Substitutions in a nanobody designed against a SpoIIIAH-like protein

The target is a SpoIIIAH-like family protein from Calditerricola satsumensis, possibly just one domain of it.

Target sequence: MREEMRARQHEELLDVLASAEASAEAVAEAKKKLDALEDAASAEMQLEELIKAEGYADAVVMQQNGRVNVVVKAAELKPDQVLAIIHLVSNHLNISGRDVTVSFKP

Starting nanobody, numbered sequentially along the chain: QVQLQESGGGLVQAGGSLRLSCAASEHISSILSAGWFRQAPGKEREFVAAIGLVDGDTYYADSVKGRFTISRDNAKRTQYLQMSSLKPEDTAVYYCAASRAYTLSDSDKYYDYWGQGTQVTVSS

Modelled complex:
């Protein structure tokens, strides 16, 4: 799901970089987007590990359209757990907690 | 299946006020967010307001900001939309919504439970 969407974006950008017909400007833009995509994936993996370190069996963090979706493997989340996850994510990414959505799945 | 039930809709003169209420047919565990949406005839359903039940933080559509107030009575498990300074443009079917996710998003995809809607008609 996340991997499939990212793989498609990644492949499209690599196709631009490999194109003999692409302009220098198109190549530079594609490289910039590729670097950002890799930075986002790295930050998500770091956050997933930090959340799991709080005692959760699994976590998925996905950045999309200026928002961050967090899904935690748990039967339920209590209010203080939700706020802790929001603060951890918002501080790590330097974004507003308002832009963080937190859900859970058993 | 749990269902939400709106009440308090009706006909009101422009400039007037209404208070919508929303309660669940049965207890829903792990609700973290509540919201209100509306749909006018011939239009797509649009976001009105959301409240995070963990912290009480709120978010409003620009068209209603300053005129509408969303709130929640956790003891009664009831959410409210206080509407004031009503305009004919506010005429719509109003839907309450609830989510097991903490979200203040204006996207209806984040809401798990929905009511059947209540009609609000604002006459000029």

All structures and effects on binding described here are inferred from computer predictions rather than measured.

Round 1. Q: Would Y102L with L104D, both in the binder's CDR3, be predicted to disrupt binding? A: Yes, predicted binding weakens. The pair trades an aromatic ring for a branched side chain and puts a charge in place of a hydrophobic group. Neither design has a reliable position on the target, so contacts cannot explain the decline. The starting sequence remains the baseline.

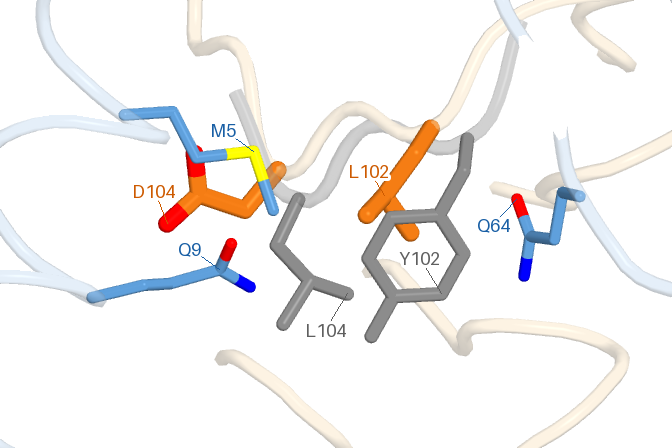
Y102L and L104D near target M5, Q9 and Q64, with the old binder laid onto the new pose, old side chains in gray, new ones in orange and target residues in blue. Only one of the repeated predictions is pictured each time, with dashes for its possible hydrogen bonds; some don't hold up in repeat predictions, and the text doesn't count them.

Round 2. Q: Is the binder predicted to bind better with S30N in CDR1? A: No, about the same. Asparagine is a little larger than serine and still polar. The model cannot place the binder with confidence either way, and the substitution is not kept.

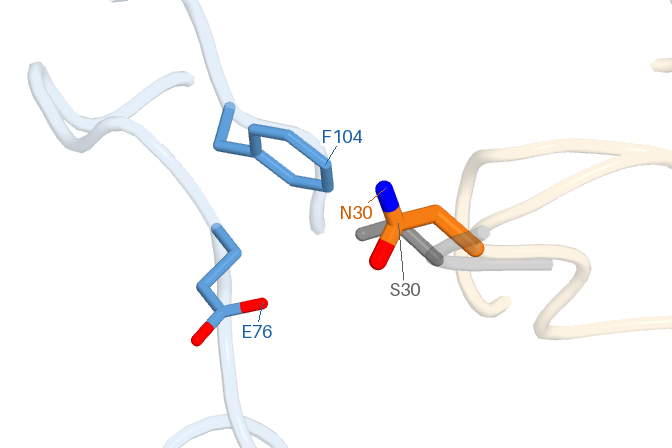
S30N with target E76 and F104.

Round 3. Q: Are S29D in CDR1 and T103S in CDR3 together expected to increase affinity? A: No; a decrease is expected. One adds a negative charge, and the other removes a methyl group while keeping a hydroxyl. With the binding position still uncertain, neither can be singled out, and both are dropped.

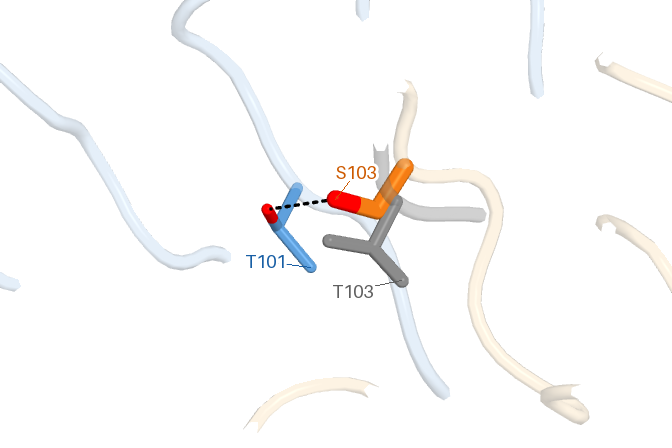
T103S with target T101.

Round 4. Q: Does the variant with L32I in CDR1 and L104M in CDR3 lose predicted affinity? A: Yes, the model expects a loss. Both side chains stay hydrophobic but change shape. There are no trustworthy contacts to explain the result, and the baseline stands.

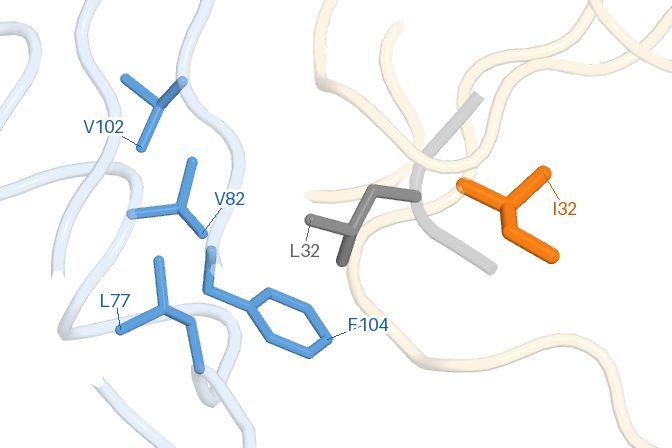
L32I with target L77, V82, V102 and F104.

Round 5. Q: Would S30L with T103Y disrupt modelled binding? A: Yes, binding is predicted to suffer. Small polar residues in CDR1 and CDR3 give way to bulkier ones, but the added surface yields no convincing docked position. The cause is unclear, and the pair is discarded.

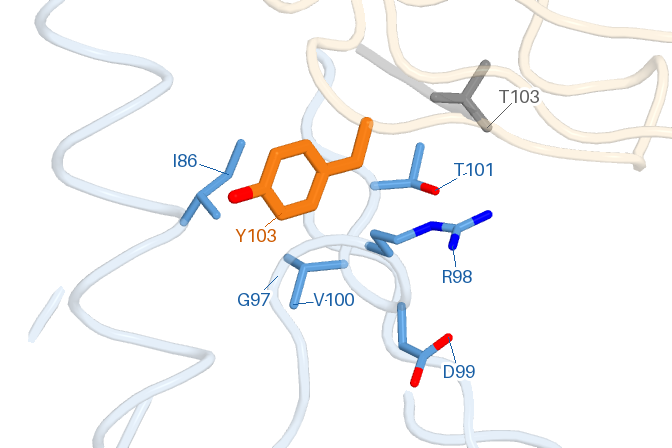
T103Y with target I86, R98, V100 and T101.

Round 6. Q: Is the binder expected to bind better with T58H in CDR2 and D106E in CDR3? A: No, about the same. Adding a histidine ring and lengthening an acidic side chain leaves the binder's placement as uncertain as before. The starting sequence is still the baseline.

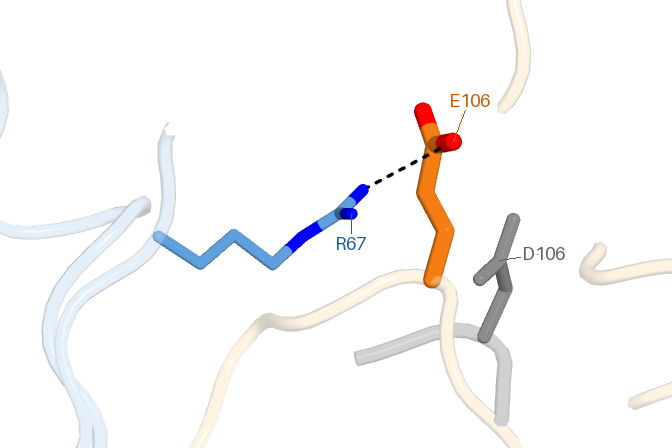
D106E with target R67.

Round 7. Q: Is V54A in CDR2 expected to increase the binder's affinity? A: Yes, a large increase is expected. With valine the binder has no dependable position; with alanine it settles, and A54 rests against P79, V82 and L83 on a target helix. The likely reason is that this hydrophobic spot has room for a methyl group but not a branched side chain, so trimming the residue lets the loop approach. V54A becomes the baseline.

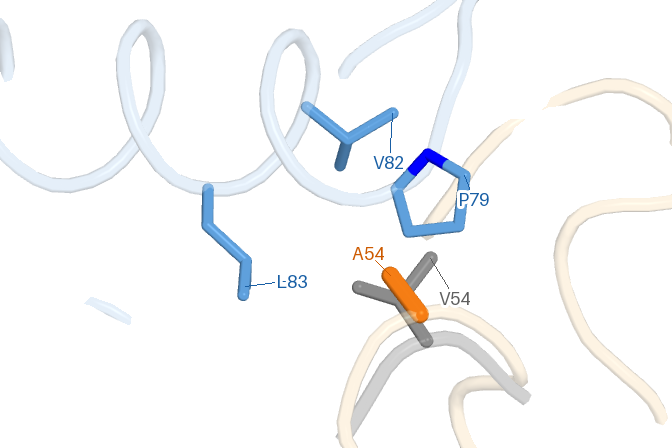
V54A with target P79, V82 and L83.

Round 8. Q: Does the variant with S30N and the CDR2 substitution Y59S lose predicted affinity? A: No, it is predicted to gain affinity. Binder S30 only grazes target F104, whereas N30 lies against both F104 and E76. Binder residue 59 just brushes target R98 as either tyrosine or serine, and binder S105 gains contact with target R67.

Asparagine's longer reach may matter now that the binder is seated, although it made no clear difference in round 2. Neither substitution is tested alone on this baseline, so the credit belongs to the pair. Both join V54A.

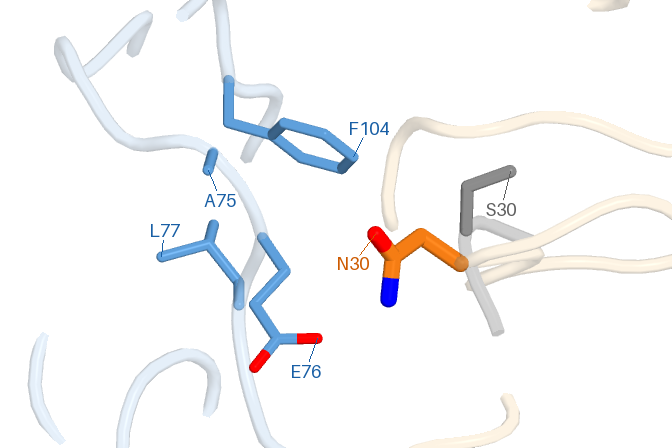
S30N with target A75, E76, L77 and F104.

Round 9. Q: Would N30M with the CDR3 substitution S105Q be predicted to disrupt binding? A: No, modelled binding looks undisturbed. Binder M30 keeps the contacts with target E76 and F104 and also reaches L77. Binder Q105 stays against target R67 and adds hydrogen bonds to it and to the backbone of target R98, while binder D106 forms a salt bridge with R67. These extra contacts bring no clear gain, perhaps because ordering longer side chains has a cost. The baseline is unchanged.

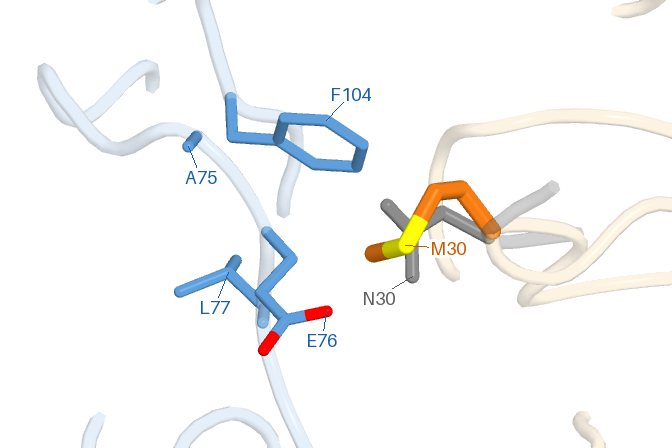
N30M with target A75, E76, L77 and F104.

Round 10. Q: Is the binder predicted to bind better with A54I and T103S? A: No, far worse. In the baseline, A54 fits against target P79, V82 and L83, while binder T103 touches target T101 and hydrogen-bonds to it. The variant can no longer be placed reliably. Isoleucine probably restores the crowding suspected for valine, though losing the threonine methyl may contribute. Neither substitution is kept.

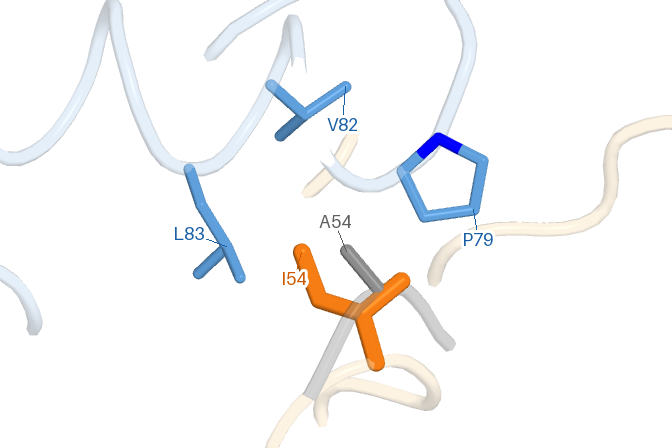
A54I with target P79, V82 and L83.

Round 11. Q: Are D55E in CDR2 and R100K in CDR3 together expected to increase affinity? A: No; a large decrease is expected. Both keep their charge, and residue 55 still meets target L83 while residue 100 still meets target F104. Elsewhere, binder L32 loses target F104, binder A54 loses target V82, and the salt bridge from binder D57 to target R98 breaks. Exact side-chain shape seems to matter at one or both positions, and the baseline stays.

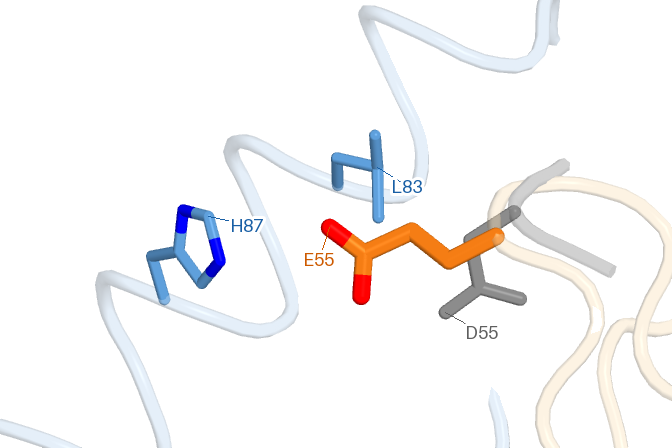
D55E with target L83 and H87.

Round 12. Q: Does the D55L variant lose predicted affinity? A: Yes, the predicted loss is large. Leucine looks a natural partner for target L83 and does touch it, as aspartate does. However, binder A54 comes away from target V82 and L83, and binder N30 from target E76. The short aspartate may help hold CDR2 in the shape that seats A54, which would also fit the glutamate result. D55 is retained.

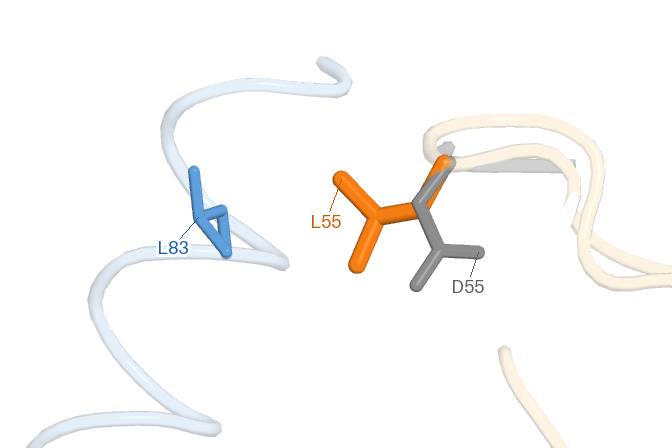
D55L with target L83.

Round 13. Q: Would L32P with A54R disrupt modelled binding? A: Yes, severe disruption is predicted. Baseline L32 lies against target V82 and F104, and A54 sits on the helix, but the variant has no credible binding position. Proline could distort CDR1, and arginine brings bulk and charge to a seemingly tight hydrophobic spot. Either might be enough, and both are dropped.

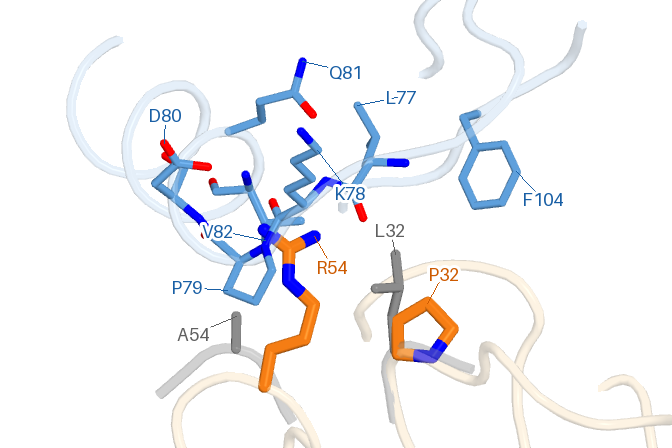
A54R and L32P near target L77, P79, V82 and F104, with the variant laid onto the earlier design's pose.

Round 14. Q: Is the binder expected to bind better with S105R? A: No, worse. Like serine, the arginine touches target R67, and it adds a hydrogen bond to target N69, but it also brings two positive charges close together. Repulsion plausibly outweighs the new bond, since the long but neutral glutamine was tolerated here alongside N30M. S105 stays.

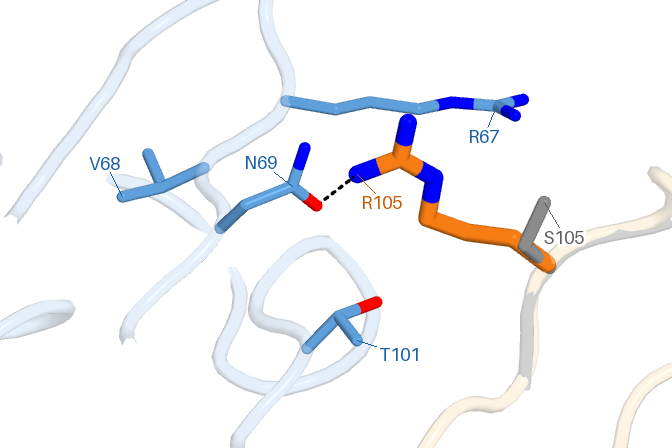
S105R with target R67, V68, N69 and T101.

Round 15. Q: Is R100W expected to increase the binder's affinity? A: No; a large decrease is expected. Tryptophan lies against target F104 just as arginine does, so the contacts do not explain the drop. Pairing two aromatic rings is no guarantee of improvement, and the baseline keeps R100.

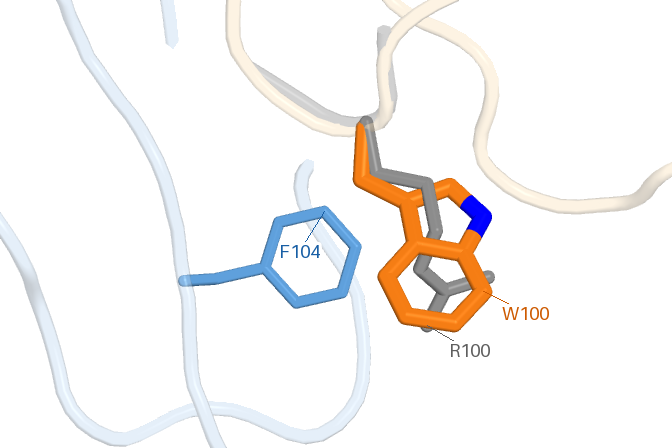
R100W with target F104.

Round 16. Q: Does the variant with Y110E in CDR3 lose predicted affinity? A: Yes, a loss is predicted. The tyrosine covers target N69 and T101 and hydrogen-bonds to N69. Glutamate only skims them, without that bond, and binder S105 loses contact with target R67. These polar strand residues appear to suit a broad ring tipped with a hydroxyl, so Y110 stays.

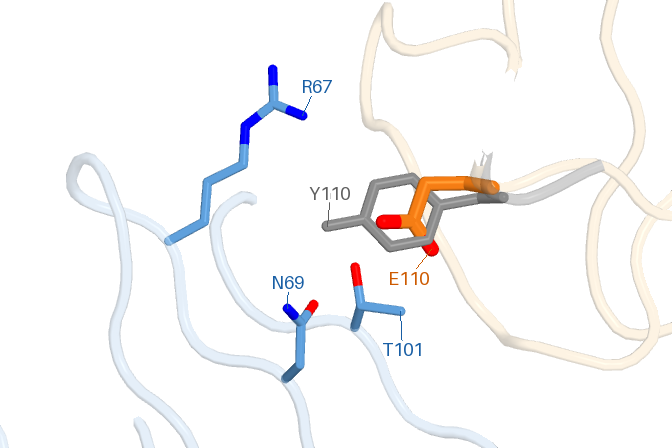
Y110E with target R67, N69 and T101.

Round 17. Q: Would L104Y be predicted to disrupt binding? A: Yes, modelled binding is badly disrupted. Binder L104 rests against target R98, whose long side chain offers some nonpolar surface. With tyrosine, the binder's placement becomes unreliable. The ring may be the wrong shape for this spot, and the substitution is discarded.

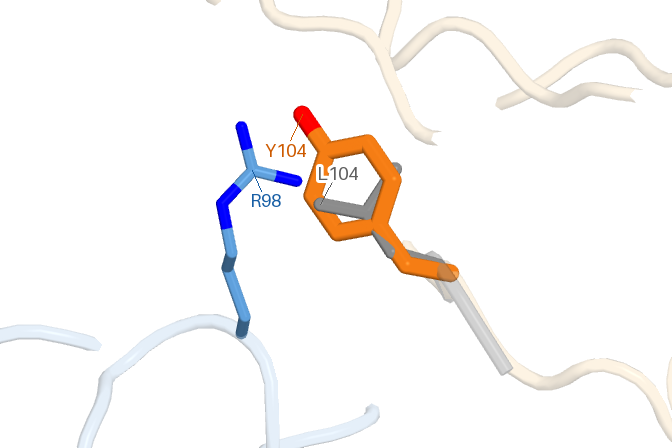
L104Y with target R98.

Round 18. Q: Is the binder predicted to bind better with R100S and L104I? A: No, far worse. Serine hardly reaches target F104, where arginine makes firm contact. Isoleucine still meets target R98, but binder S105 loses target R67. Uncovering F104 is a plausible cause, although the altered branching at position 104 may also count. The baseline holds.

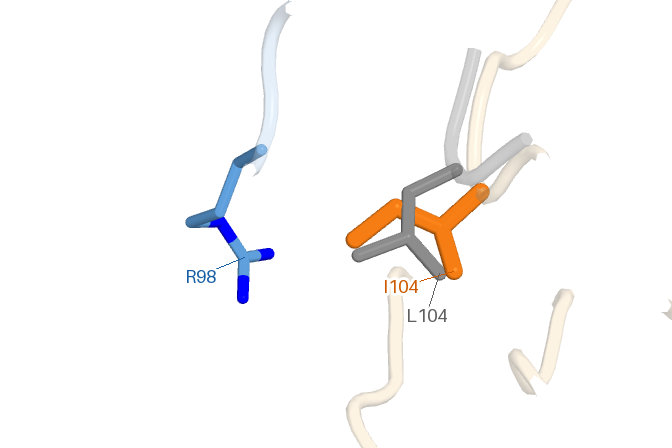
L104I with target R98.

Round 19. Q: Is A54Y expected to increase the binder's affinity? A: No; a large decrease is expected. Alanine's fit against target P79, V82 and L83 gives way to a complex the model cannot settle on. Tyrosine is the only change, which strengthens the inference that this position has little spare room. A54 is kept.

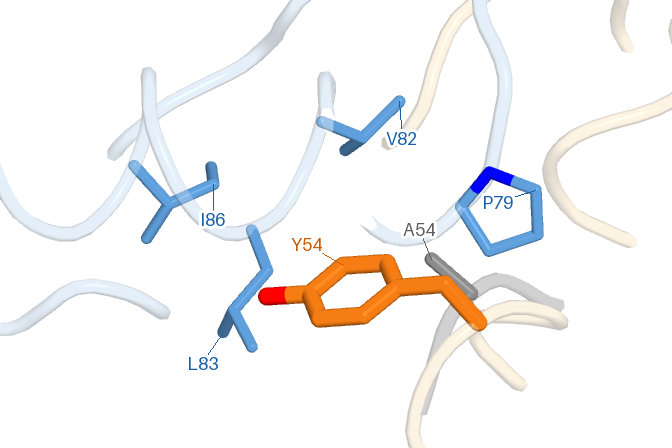
A54Y with target P79, V82, L83 and I86.

The best design overall is the baseline from round 8, carrying S30N, V54A and Y59S. It is predicted to bind far better than the start, with moderate confidence in its modelled interface.

Final sequence: QVQLQESGGGLVQAGGSLRLSCAASEHISNILSAGWFRQAPGKEREFVAAIGLADGDTSYADSVKGRFTISRDNAKRTQYLQMSSLKPEDTAVYYCAASRAYTLSDSDKYYDYWGQGTQVTVSS

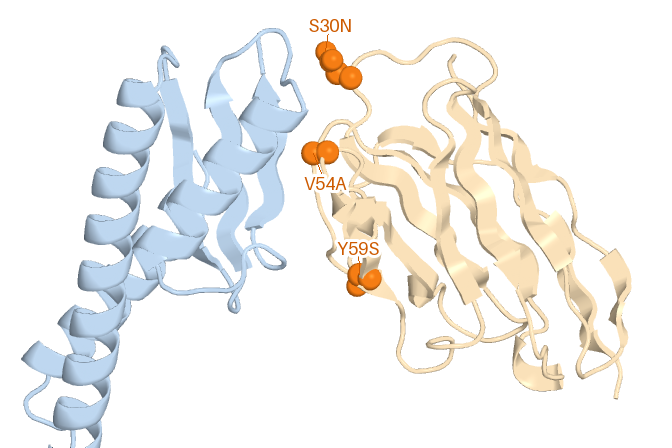
The final complex, with the target in pale blue, the binder in pale orange and the side chains that differ from the start as orange spheres.

Against the target's helix, the predictions favor a very small side chain at binder position 54. Alanine fits against target P79, V82 and L83, whereas no design with valine, isoleucine, arginine or tyrosine there docks convincingly. They also favor aspartate at binder position 55, even beside the hydrophobic target L83. Around target F104, the preferred binder has leucine at 32, arginine at 100 and a residue at 30 that also reaches target E76. Asparagine, introduced with Y59S, does this, and methionine appears tolerable with S105Q.

Along the target's strands, the model pairs the backbone of binder Y102 with target V102, while its ring meets the helix at V82 and I86. Binder A101 touches target S103, and the hydroxyls of binder T103 and Y110 are placed to bond with target T101 and N69, respectively. Target R98 takes a salt bridge from binder D57, a hydrogen bond to the backbone of binder T58 and nonpolar contact from binder L104. Several of these positions are never varied alone, so their importance is less certain.

The predictions argue against bulk at binder position 54, leucine at 55, aromatic replacements at 100 or 104, glutamate at 110 and a positive charge at 105 beside target R67. On this target, they favor a close fit with suitable charges over simply adding contacts.